The target was endonuclease YncB (thermonuclease family) from Alphaproteobacteria.

Target sequence: MSTVPSTIRAQDIRVVDGDTIALGAHNIRLMGFDTPETYRAKCTFERNRGDAATKRLRNLVNGANTLDVRLTGRRDKFGRGLGGLYVDGRDVGALLIEEGLARPYHGGTRQGWCDGT

Starting minibinder sequence: MKIELTIEYEDGSKNIISFPEDSDLSTAGLKLSLKAWDAMWDAYEKFLEENLEAVIAPGKDDDGKKFKIRARVIDE

Predicted starting complex, target first:
């Protein structure tokens, strides 16, 4: 399409799920938070909440005036780049956590979404 | 100390980013093709993983336009 370099645009980012995006040849795990599963959800609540997180992240990306993909230069054990995504200066992980669509996560055992409170 | 990262196309156009060594690379405002983006990502990872003082990596866009990625440590 373009023969001239351009700033990374919303259309260049594919939202894989609520905490993972793809850009170019790289999948990026957005650090600091975890979202419910969709494909491998263990219950309807988890699937619905995971779908909502995915949709919300897509909307945040599409509505952003300024996109900042940040790179740590490291990868996880699955080969995904570790990074962050800021939309209009706000960390998307913080936004999703505020909305109940994600939880803080810094490694270790993931909390389930199927027990309610 | 800072890291300077330069992406230079064969027509002389370029992006230059300077950021503290202990910070993450911000990509806001960079004007890159997706091929250059991938090459930049790969070069930056190599620079950090191998603890190099500098890296230079050539690359080429889908339309054949060539570019060069440079990462290095600079003193402020």
């Amino acid at each position: 399409m373009s023969t001239v370099p351009s700033t990374i645009r919303a259309q260049d980012i594919r939202v894989v799920d609520g905490d993972t995006i793809a850009l170019g040849a790289h999948n990026i795990r957005l650090m600091g938070f975890d979202t419910p599963e969709t494909y491998r959800a263990k219950c309807t609540f988890e699937r619905n909440r995971g779908d909502a997180a995915t949709k919300r992240l897509r909307n945040l990306v599409n509505g952003a005036n300024t996109l900042d993909v940040r790179l740590t230069g490291r990868r996880d054990k699955f080969g995904r780049g570790l990074g962050g995504l800021y939309v209009d200066g706000r960390d998307v992980g913080a936004l999703l956590i505020e909305e109940g669509l994600a939880r803080p996560y810094h490694g270790g055992t993931r909390q389930g979404w199927c027990d309610g409170t | 100390m800072k890291i300077e990262l330069t992406i230079e196309y064969e027509d002389g156009s370029k992006n230059i980013i300077s950021f503290p060594e202990d910070s993450d690379l911000s990509t806001a405002g960079l004007k890159l093709s997706l091929k250059a983006w991938d090459a930049m990502w790969d070069a930056y990872e190599k620079f950090l993983e191998e603890n190099l003082e500098a890296v230079i990596a050539p690359g080429k866009d889908d339309d054949g336009k060539k570019f060069k990625i440079r990462a290095r440590v600079i003193d402020e």

All structures and binding outcomes here were predicted by a model, and none was measured in an assay.

## Candidate 1: D38M

Modeling suggested that, upon D38M, the binder lost much of its affinity for the target. Asp38, in the binder's first helix, had rested against target Gly24, Ala25 and His26 and hydrogen-bonded to the Ala25 backbone. Methionine cannot replace that polar link, which may have mattered in this setting, but the candidate could not be placed reliably on the target. The starting design remained the baseline.

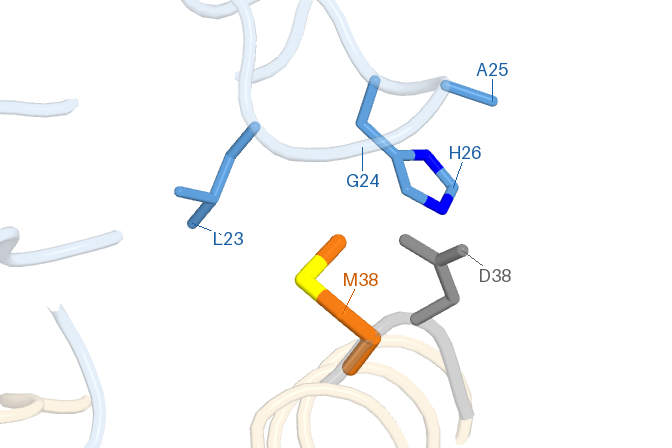
D38M beside target Leu23, Gly24, Ala25 and His26, with the old side chain gray, the new one orange and target residues blue. The close-ups each come from a single predicted structure, whose polar contacts are dashed; some don't hold up in repeat predictions, and the text doesn't count them.

## Candidate 2: N15K, T27A, E45S

Checked in silico, N15K, T27A and E45S together looked like a downgrade. Binder position 15 made no lasting target contact either way. In the binder's loop, Ala27 kept the backbone hydrogen bonds to target Asp68 and Val69 but lacked the hydroxyl that had also bonded to Val69. In its helix, Ser45 replaced a salt bridge to target Arg75 with hydrogen bonds to Arg75 and Gly73. Either loss could have contributed, and the edits were dropped.

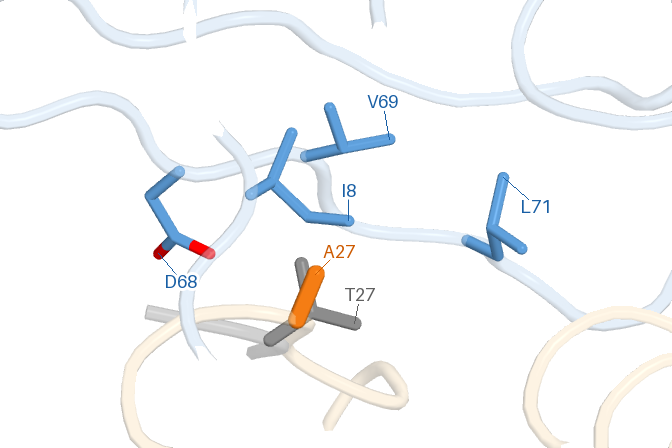
T27A with target Ile8, Asp68, Val69 and Leu71.

## Candidate 3: D24E

The binder carrying D24E roughly matched the baseline in predicted binding. This loop residue kept its charge and its contacts with target Leu71 and Thr72, while the longer side chain also reached Arg70. Nearness to that positive residue brought no clear benefit, so the edit was not kept.

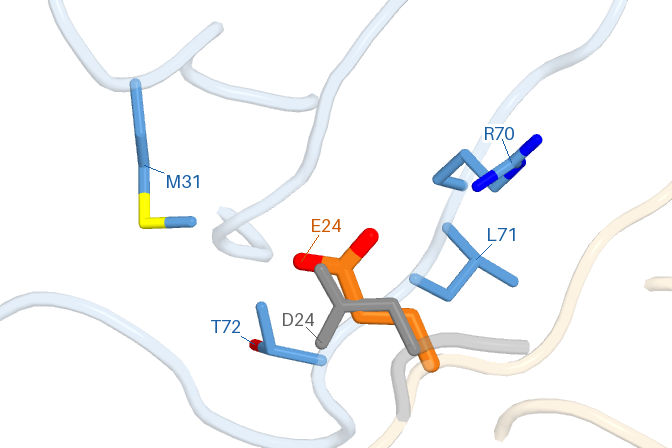
D24E with target Met31, Arg70, Leu71 and Thr72.

## Candidate 4: L30I, L32W, D42A

With L30I, L32W and D42A, predicted affinity was greatly diminished versus the baseline. In the binder's loop, Leu30 had only grazed the target, and Leu32 had shared a backbone hydrogen bond with target Ser6. Binder Asp42 had hydrogen-bonded to target His26, which an alanine side chain cannot do. No trustworthy complex emerged to separate that loss from the added loop bulk, and the baseline stood.

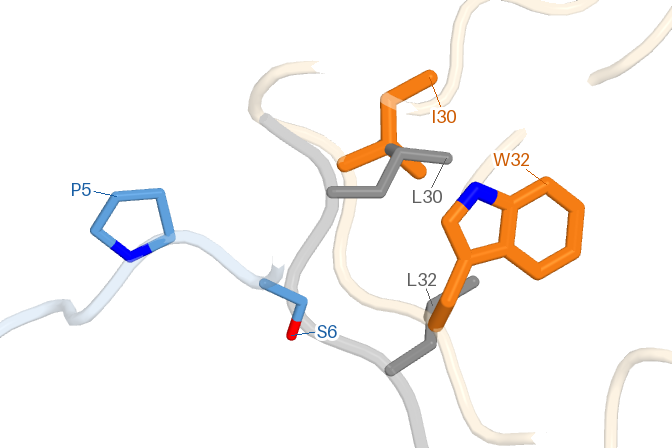
L32W and L30I near target Pro5 and Ser6.

## Candidate 5: A28S, S33D, W41F

A28S, S33D and W41F on the binder moved predicted binding up. Binder Ser28 stayed against target Asp68, and binder Asp33 had no stable partner. In the helix, the smaller Phe41 ring kept target His26 and Leu71, gave up Ile28 and Gly81, and picked up Leu23. Nearby, binder Asp38 gained a hydrogen bond to target His26. The smaller ring may have let the helix settle differently, though no edit was tested alone. All three entered the baseline.

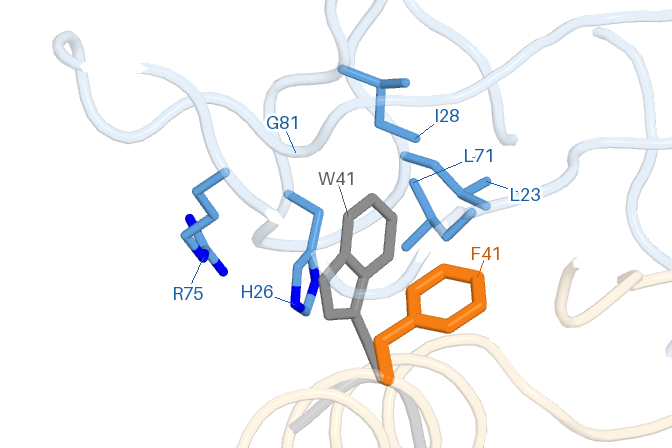
W41F among target Leu23, His26, Ile28, Leu71, Arg75 and Gly81.

## Candidate 6: Y44H

Under Y44H, predicted binding was better. Tyr44 in the binder's helix had lain against target Thr72 and Gly73 and hydrogen-bonded to the Thr72 backbone, whereas histidine only skimmed that stretch. Binder Asp24 gained contact with target Arg70, and binder Phe41 lost target Leu23. These contacts did not readily explain the gain. The edit was carried forward.

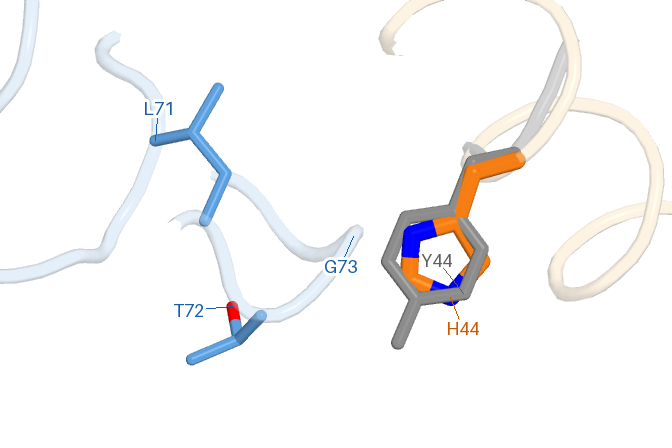
Y44H beside target Leu71, Thr72 and Gly73.

## Candidate 7: D38T, F41V, D42N

Modeling suggested that D38T, F41V and D42N cost the binder a great deal of affinity. Binder Thr38 still touched target His26 but lost Gly24, Ala25 and the aspartate's hydrogen bonds. Binder Val41 and Asn42 kept their predecessors' partners. Threonine and valine both branch near the backbone and tend to suit helices poorly, which may have added to the cost. None was kept.

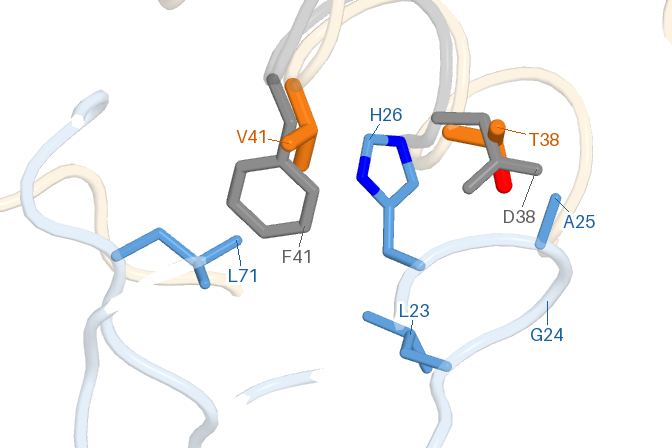
D38T and F41V with target Leu23, Gly24, Ala25, His26 and Leu71.

## Candidate 8: S28D, D38E, E45R

An in silico check of S28D, D38E and E45R pointed to a severe downgrade. The binder's placement was uncertain, leaving only the old contacts as clues. S28D put a negative charge where the binder had touched target Asp68, and E45R made the salt-bridge partner of target Arg75 positive, so repulsion was plausible at both. D38E also lengthened a side chain that had bonded to target Ala25 and His26. The baseline was unchanged.

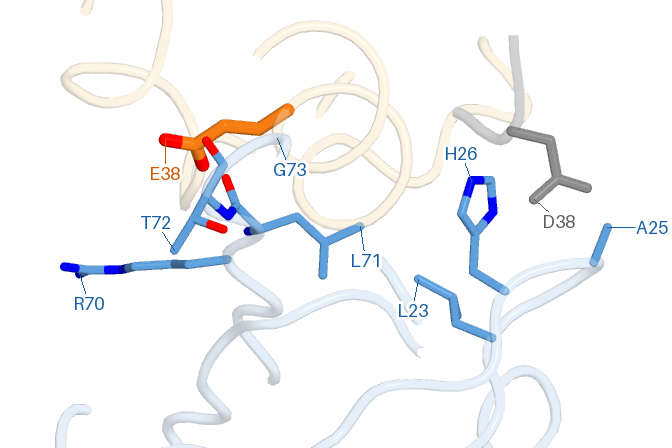
D38E laid onto the earlier design's pose, near target Leu23, Ala25, His26 and Leu71.

## Candidate 9: K31R, D38Q, H44N

The binder carrying K31R, D38Q and H44N fell far short of the baseline in predicted binding. Binder Lys31 had touched target Pro5, and binder His44 had made only glancing contact. Binder Asp38, bonded to target Ala25 and His26, had the most to lose, but without a dependable model of the complex the cause stayed open. The candidate was set aside.

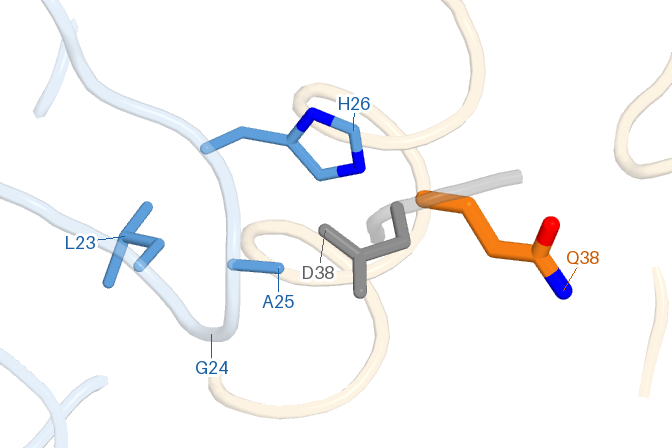
D38Q beside target Leu23, Gly24, Ala25 and His26.

## Candidate 10: L34E, H44D, L48N

After L34E, H44D and L48N, computed affinity stood far below the baseline. Binder Leu34 had nestled against target Asp12, Leu23 and Gly24, and binder Leu48 against target Gly73. The edits made both positions polar and added negative charge along the helix, including next to target Asp12. Lost nonpolar contact and repulsion were possible causes, although no convincing bound arrangement was found. The edits were discarded.

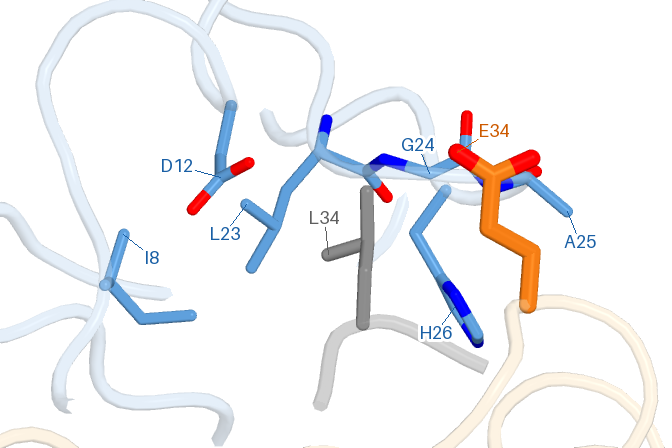
L34E laid onto the earlier design's pose, near target Ile8, Asp12, Leu23 and Gly24.

## Candidate 11: T27A

T27A alone on the binder sent predicted binding sharply down. Binder Thr27 had sat against target Ile8 and Val69, bonding to the Val69 backbone through both its own backbone and its hydroxyl. With alanine, the binder could not be docked with confidence. This isolated edit suggested that threonine's combination of hydroxyl and methyl groups helped fasten the loop to the target strand. Thr27 stayed in the baseline.

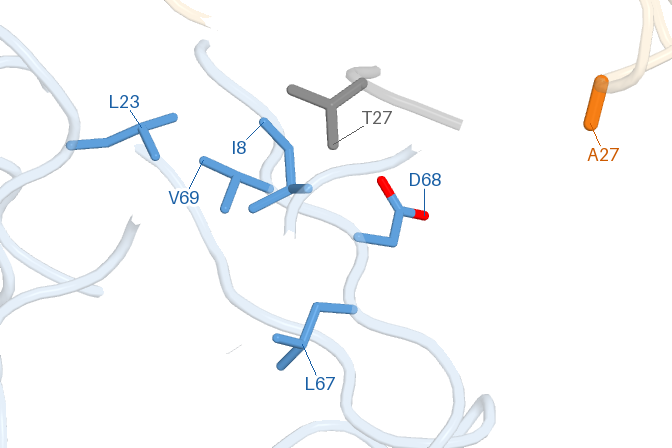
T27A laid onto the earlier design's pose, near target Ile8, Leu67, Asp68 and Val69.

## Candidate 12: W37V

Under W37V, modeled binding was worse. Trp37 in the binder's helix had only brushed target Ile8, and valine made firmer contact there, so the contacts did not account for the loss. The large ring may have supported the binder's own shape, or valine may have suited the helix less well. Tryptophan was retained.

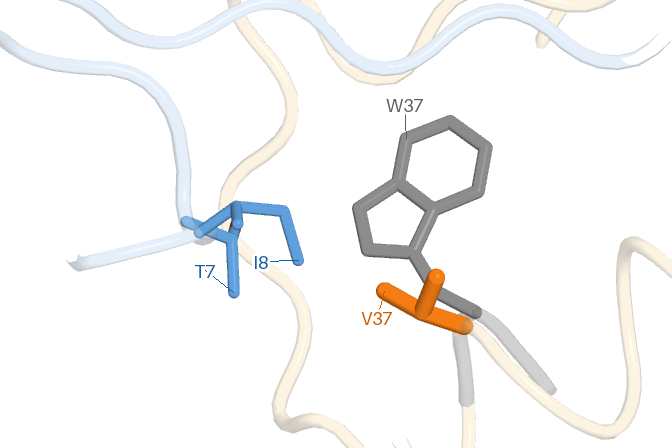
W37V next to target Thr7 and Ile8.

## Candidate 13: L25F, D38S, E45D

Modeling suggested that, upon L25F, D38S and E45D, the binder lost affinity by a wide margin. Binder Leu25 had held target Leu71 through a backbone hydrogen bond, which does not call for a larger side chain. The other edits shortened residues that had reached target Ala25, His26 and Arg75. Those polar links may have fallen out of range, but the complex was too uncertain to tell. The baseline held.

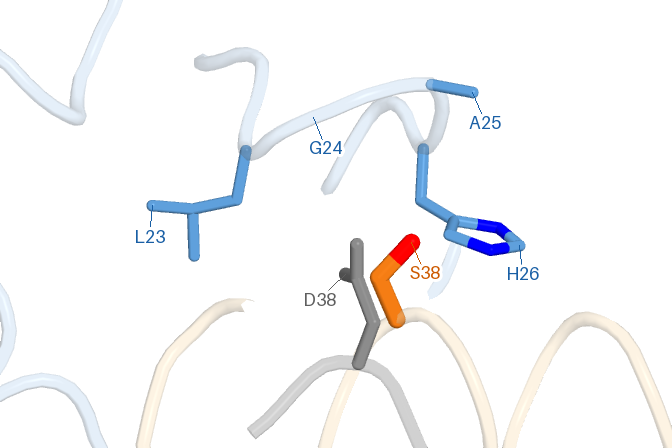
D38S beside target Leu23, Gly24, Ala25 and His26.

## Candidate 14: D38M, F41W, E45S

Checked in silico, D38M, F41W and E45S looked like a major downgrade. Binder Met38 lay against target Leu23 and His26 without the aspartate's hydrogen bonds, and binder Asp42 also lost its bond to His26. Binder Trp41 reached further, to target Thr72, Arg75 and Gly81, while binder Ser45 traded the Arg75 salt bridge for hydrogen bonds. The wider aromatic contact apparently did not offset the other changes, and nothing was carried forward.

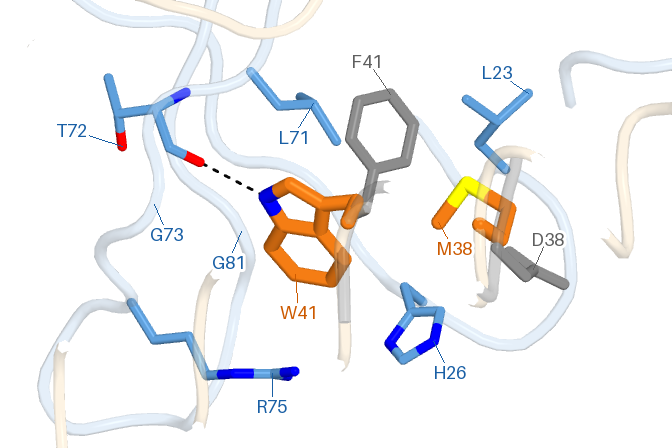
F41W and D38M among target Leu23, His26, Leu71, Thr72, Arg75 and Gly81.

## Candidate 15: S26G, L34F, L48A

The binder carrying S26G, L34F and L48A was predicted to underperform the baseline badly. Binder Gly26 lost the serine's hydrogen bond to target Asp68 and probably made the loop more flexible. Binder Phe34 kept the leucine's partners, while binder Ala48 scarcely reached target Gly73. Binder Asp38 also lost packing against target Ala25 and His26, hinting at a shifted helix. The effects could not be separated, and all three edits were dropped.

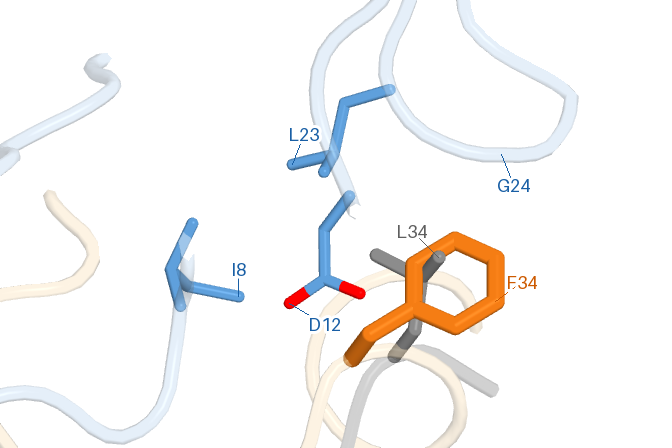
L34F with target Ile8, Asp12, Leu23 and Gly24.

## Candidate 16: D24T, F41W, H44Y

With D24T, F41W and H44Y, expected affinity was diminished versus the baseline. Binder Thr24 kept the aspartate's neighbors. The binder's restored Trp41 added target Leu23, Ile28 and Val69, and its Tyr44 regained the hydrogen bond to target Thr72. The fuller contacts did not explain the decline, but it agreed with the earlier gains that accompanied smaller rings at these positions. The baseline stood.

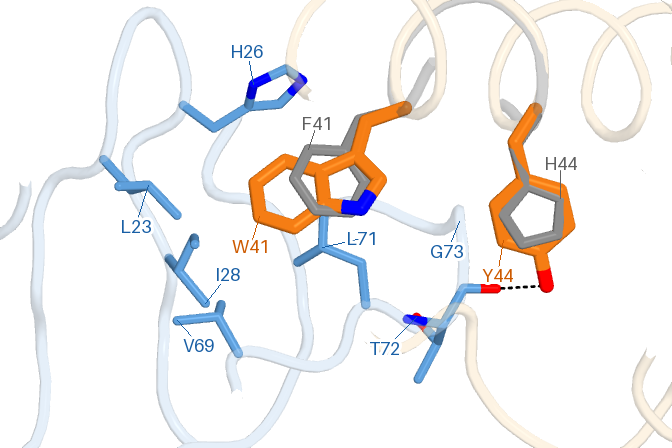
F41W and H44Y with target Leu23, His26, Ile28, Val69, Leu71 and Thr72.

## Candidate 17: D24E, D38M, D62E

D24E, D38M and D62E on the binder brought predicted binding up. Binder Glu24 kept target Arg70, Leu71 and Thr72, and binder Glu62 made no persistent contact. Binder Met38 exchanged hydrogen bonding for packing against target Leu23, Gly24 and His26, while the binder's Thr27 and Ser28 gained hydrogen bonds to target Asp68.

Methionine had fared very poorly in candidates 1 and 14, both with Trp41 one helical turn away in the binder. The smaller Phe41 may have made room for it, although other residues differed too and no single edit could be credited. All three joined the baseline.

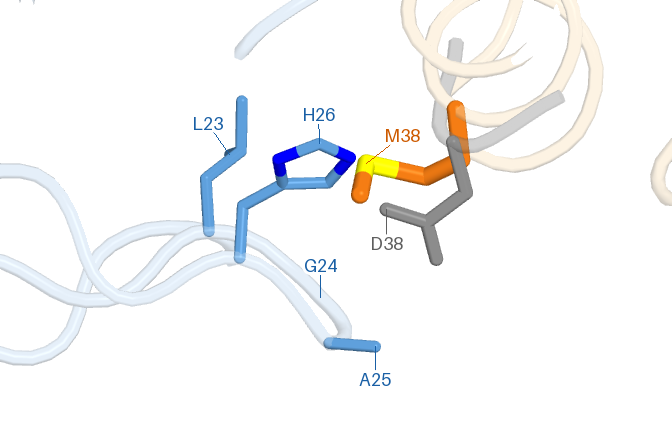
D38M against target Leu23, Gly24, Ala25 and His26.

## Candidate 18: T27A, W37L, D42E

Under T27A, W37L and D42E, predicted binding was far worse. Binder Thr27 had bonded to target Asp68 and Val69, binder Trp37 to target Thr7, and binder Asp42 to target His26. The candidate adopted a different pose in which none of the replacements held on to the target. This fit the earlier losses from editing binder positions 27 and 37 individually, and the edits were rejected.

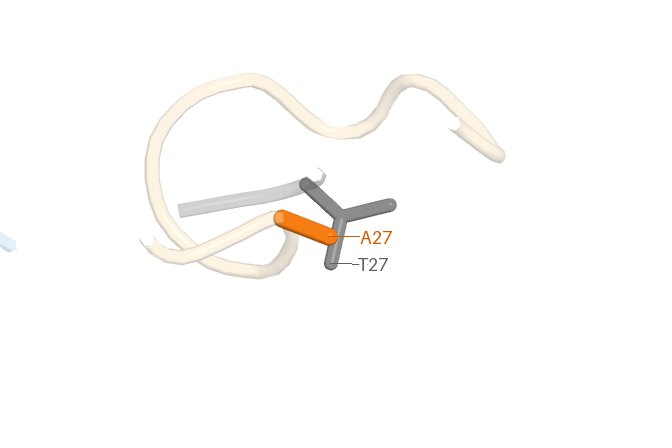
T27A with the old binder laid onto the new pose, where no target residue was close enough to draw.

## The resulting design

Candidate 17 was the best overall, carrying D24E, A28S, S33D, D38M, W41F, Y44H and D62E. It was predicted to bind far better than the starting design, and its interface was modeled with confidence.

Final sequence: MKIELTIEYEDGSKNIISFPEDSELSTSGLKLDLKAWMAMFDAHEKFLEENLEAVIAPGKDEDGKKFKIRARVIDE

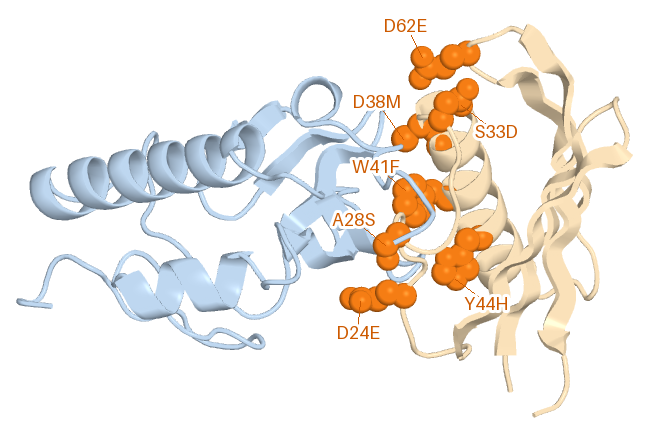
The whole final complex, with the target pale blue, the binder pale orange and side chains that differ from the start as orange spheres.

## What the predictions favored for this target

The predictions favored a binder loop running along target Asp68 to Leu71, held by backbone hydrogen bonds from binder positions 25 and 27. Threonine at 27 had the clearest support. Serines at 26 and 28 offered small hydrogen-bond donors to target Asp68, and either aspartate or glutamate served at binder position 24.

Along the binder's helix, the favored set was Leu34 against target Asp12 and Leu23, Trp37 by target Thr7 and Ile8, Phe41 on target Leu71, and Leu48 on target Gly73. Acidic binder residues supplied polar links, Asp42 to target His26 and Glu45 to target Arg75. Histidine was preferred to tyrosine at binder position 44. Position 38 depended on its surroundings: aspartate served through hydrogen bonds, while methionine succeeded only in a design that also had Phe41, His44 and Glu24.

The predictions argued most directly against alanine at binder position 27 and valine at 37. On the weaker evidence of combined edits, they also disfavored tryptophan at 41, polar replacements for the helix leucines, a shorter side chain at 45, and like charges facing target Asp12, Asp68 or Arg75. Additional contacts alone were a poor guide to better predicted binding.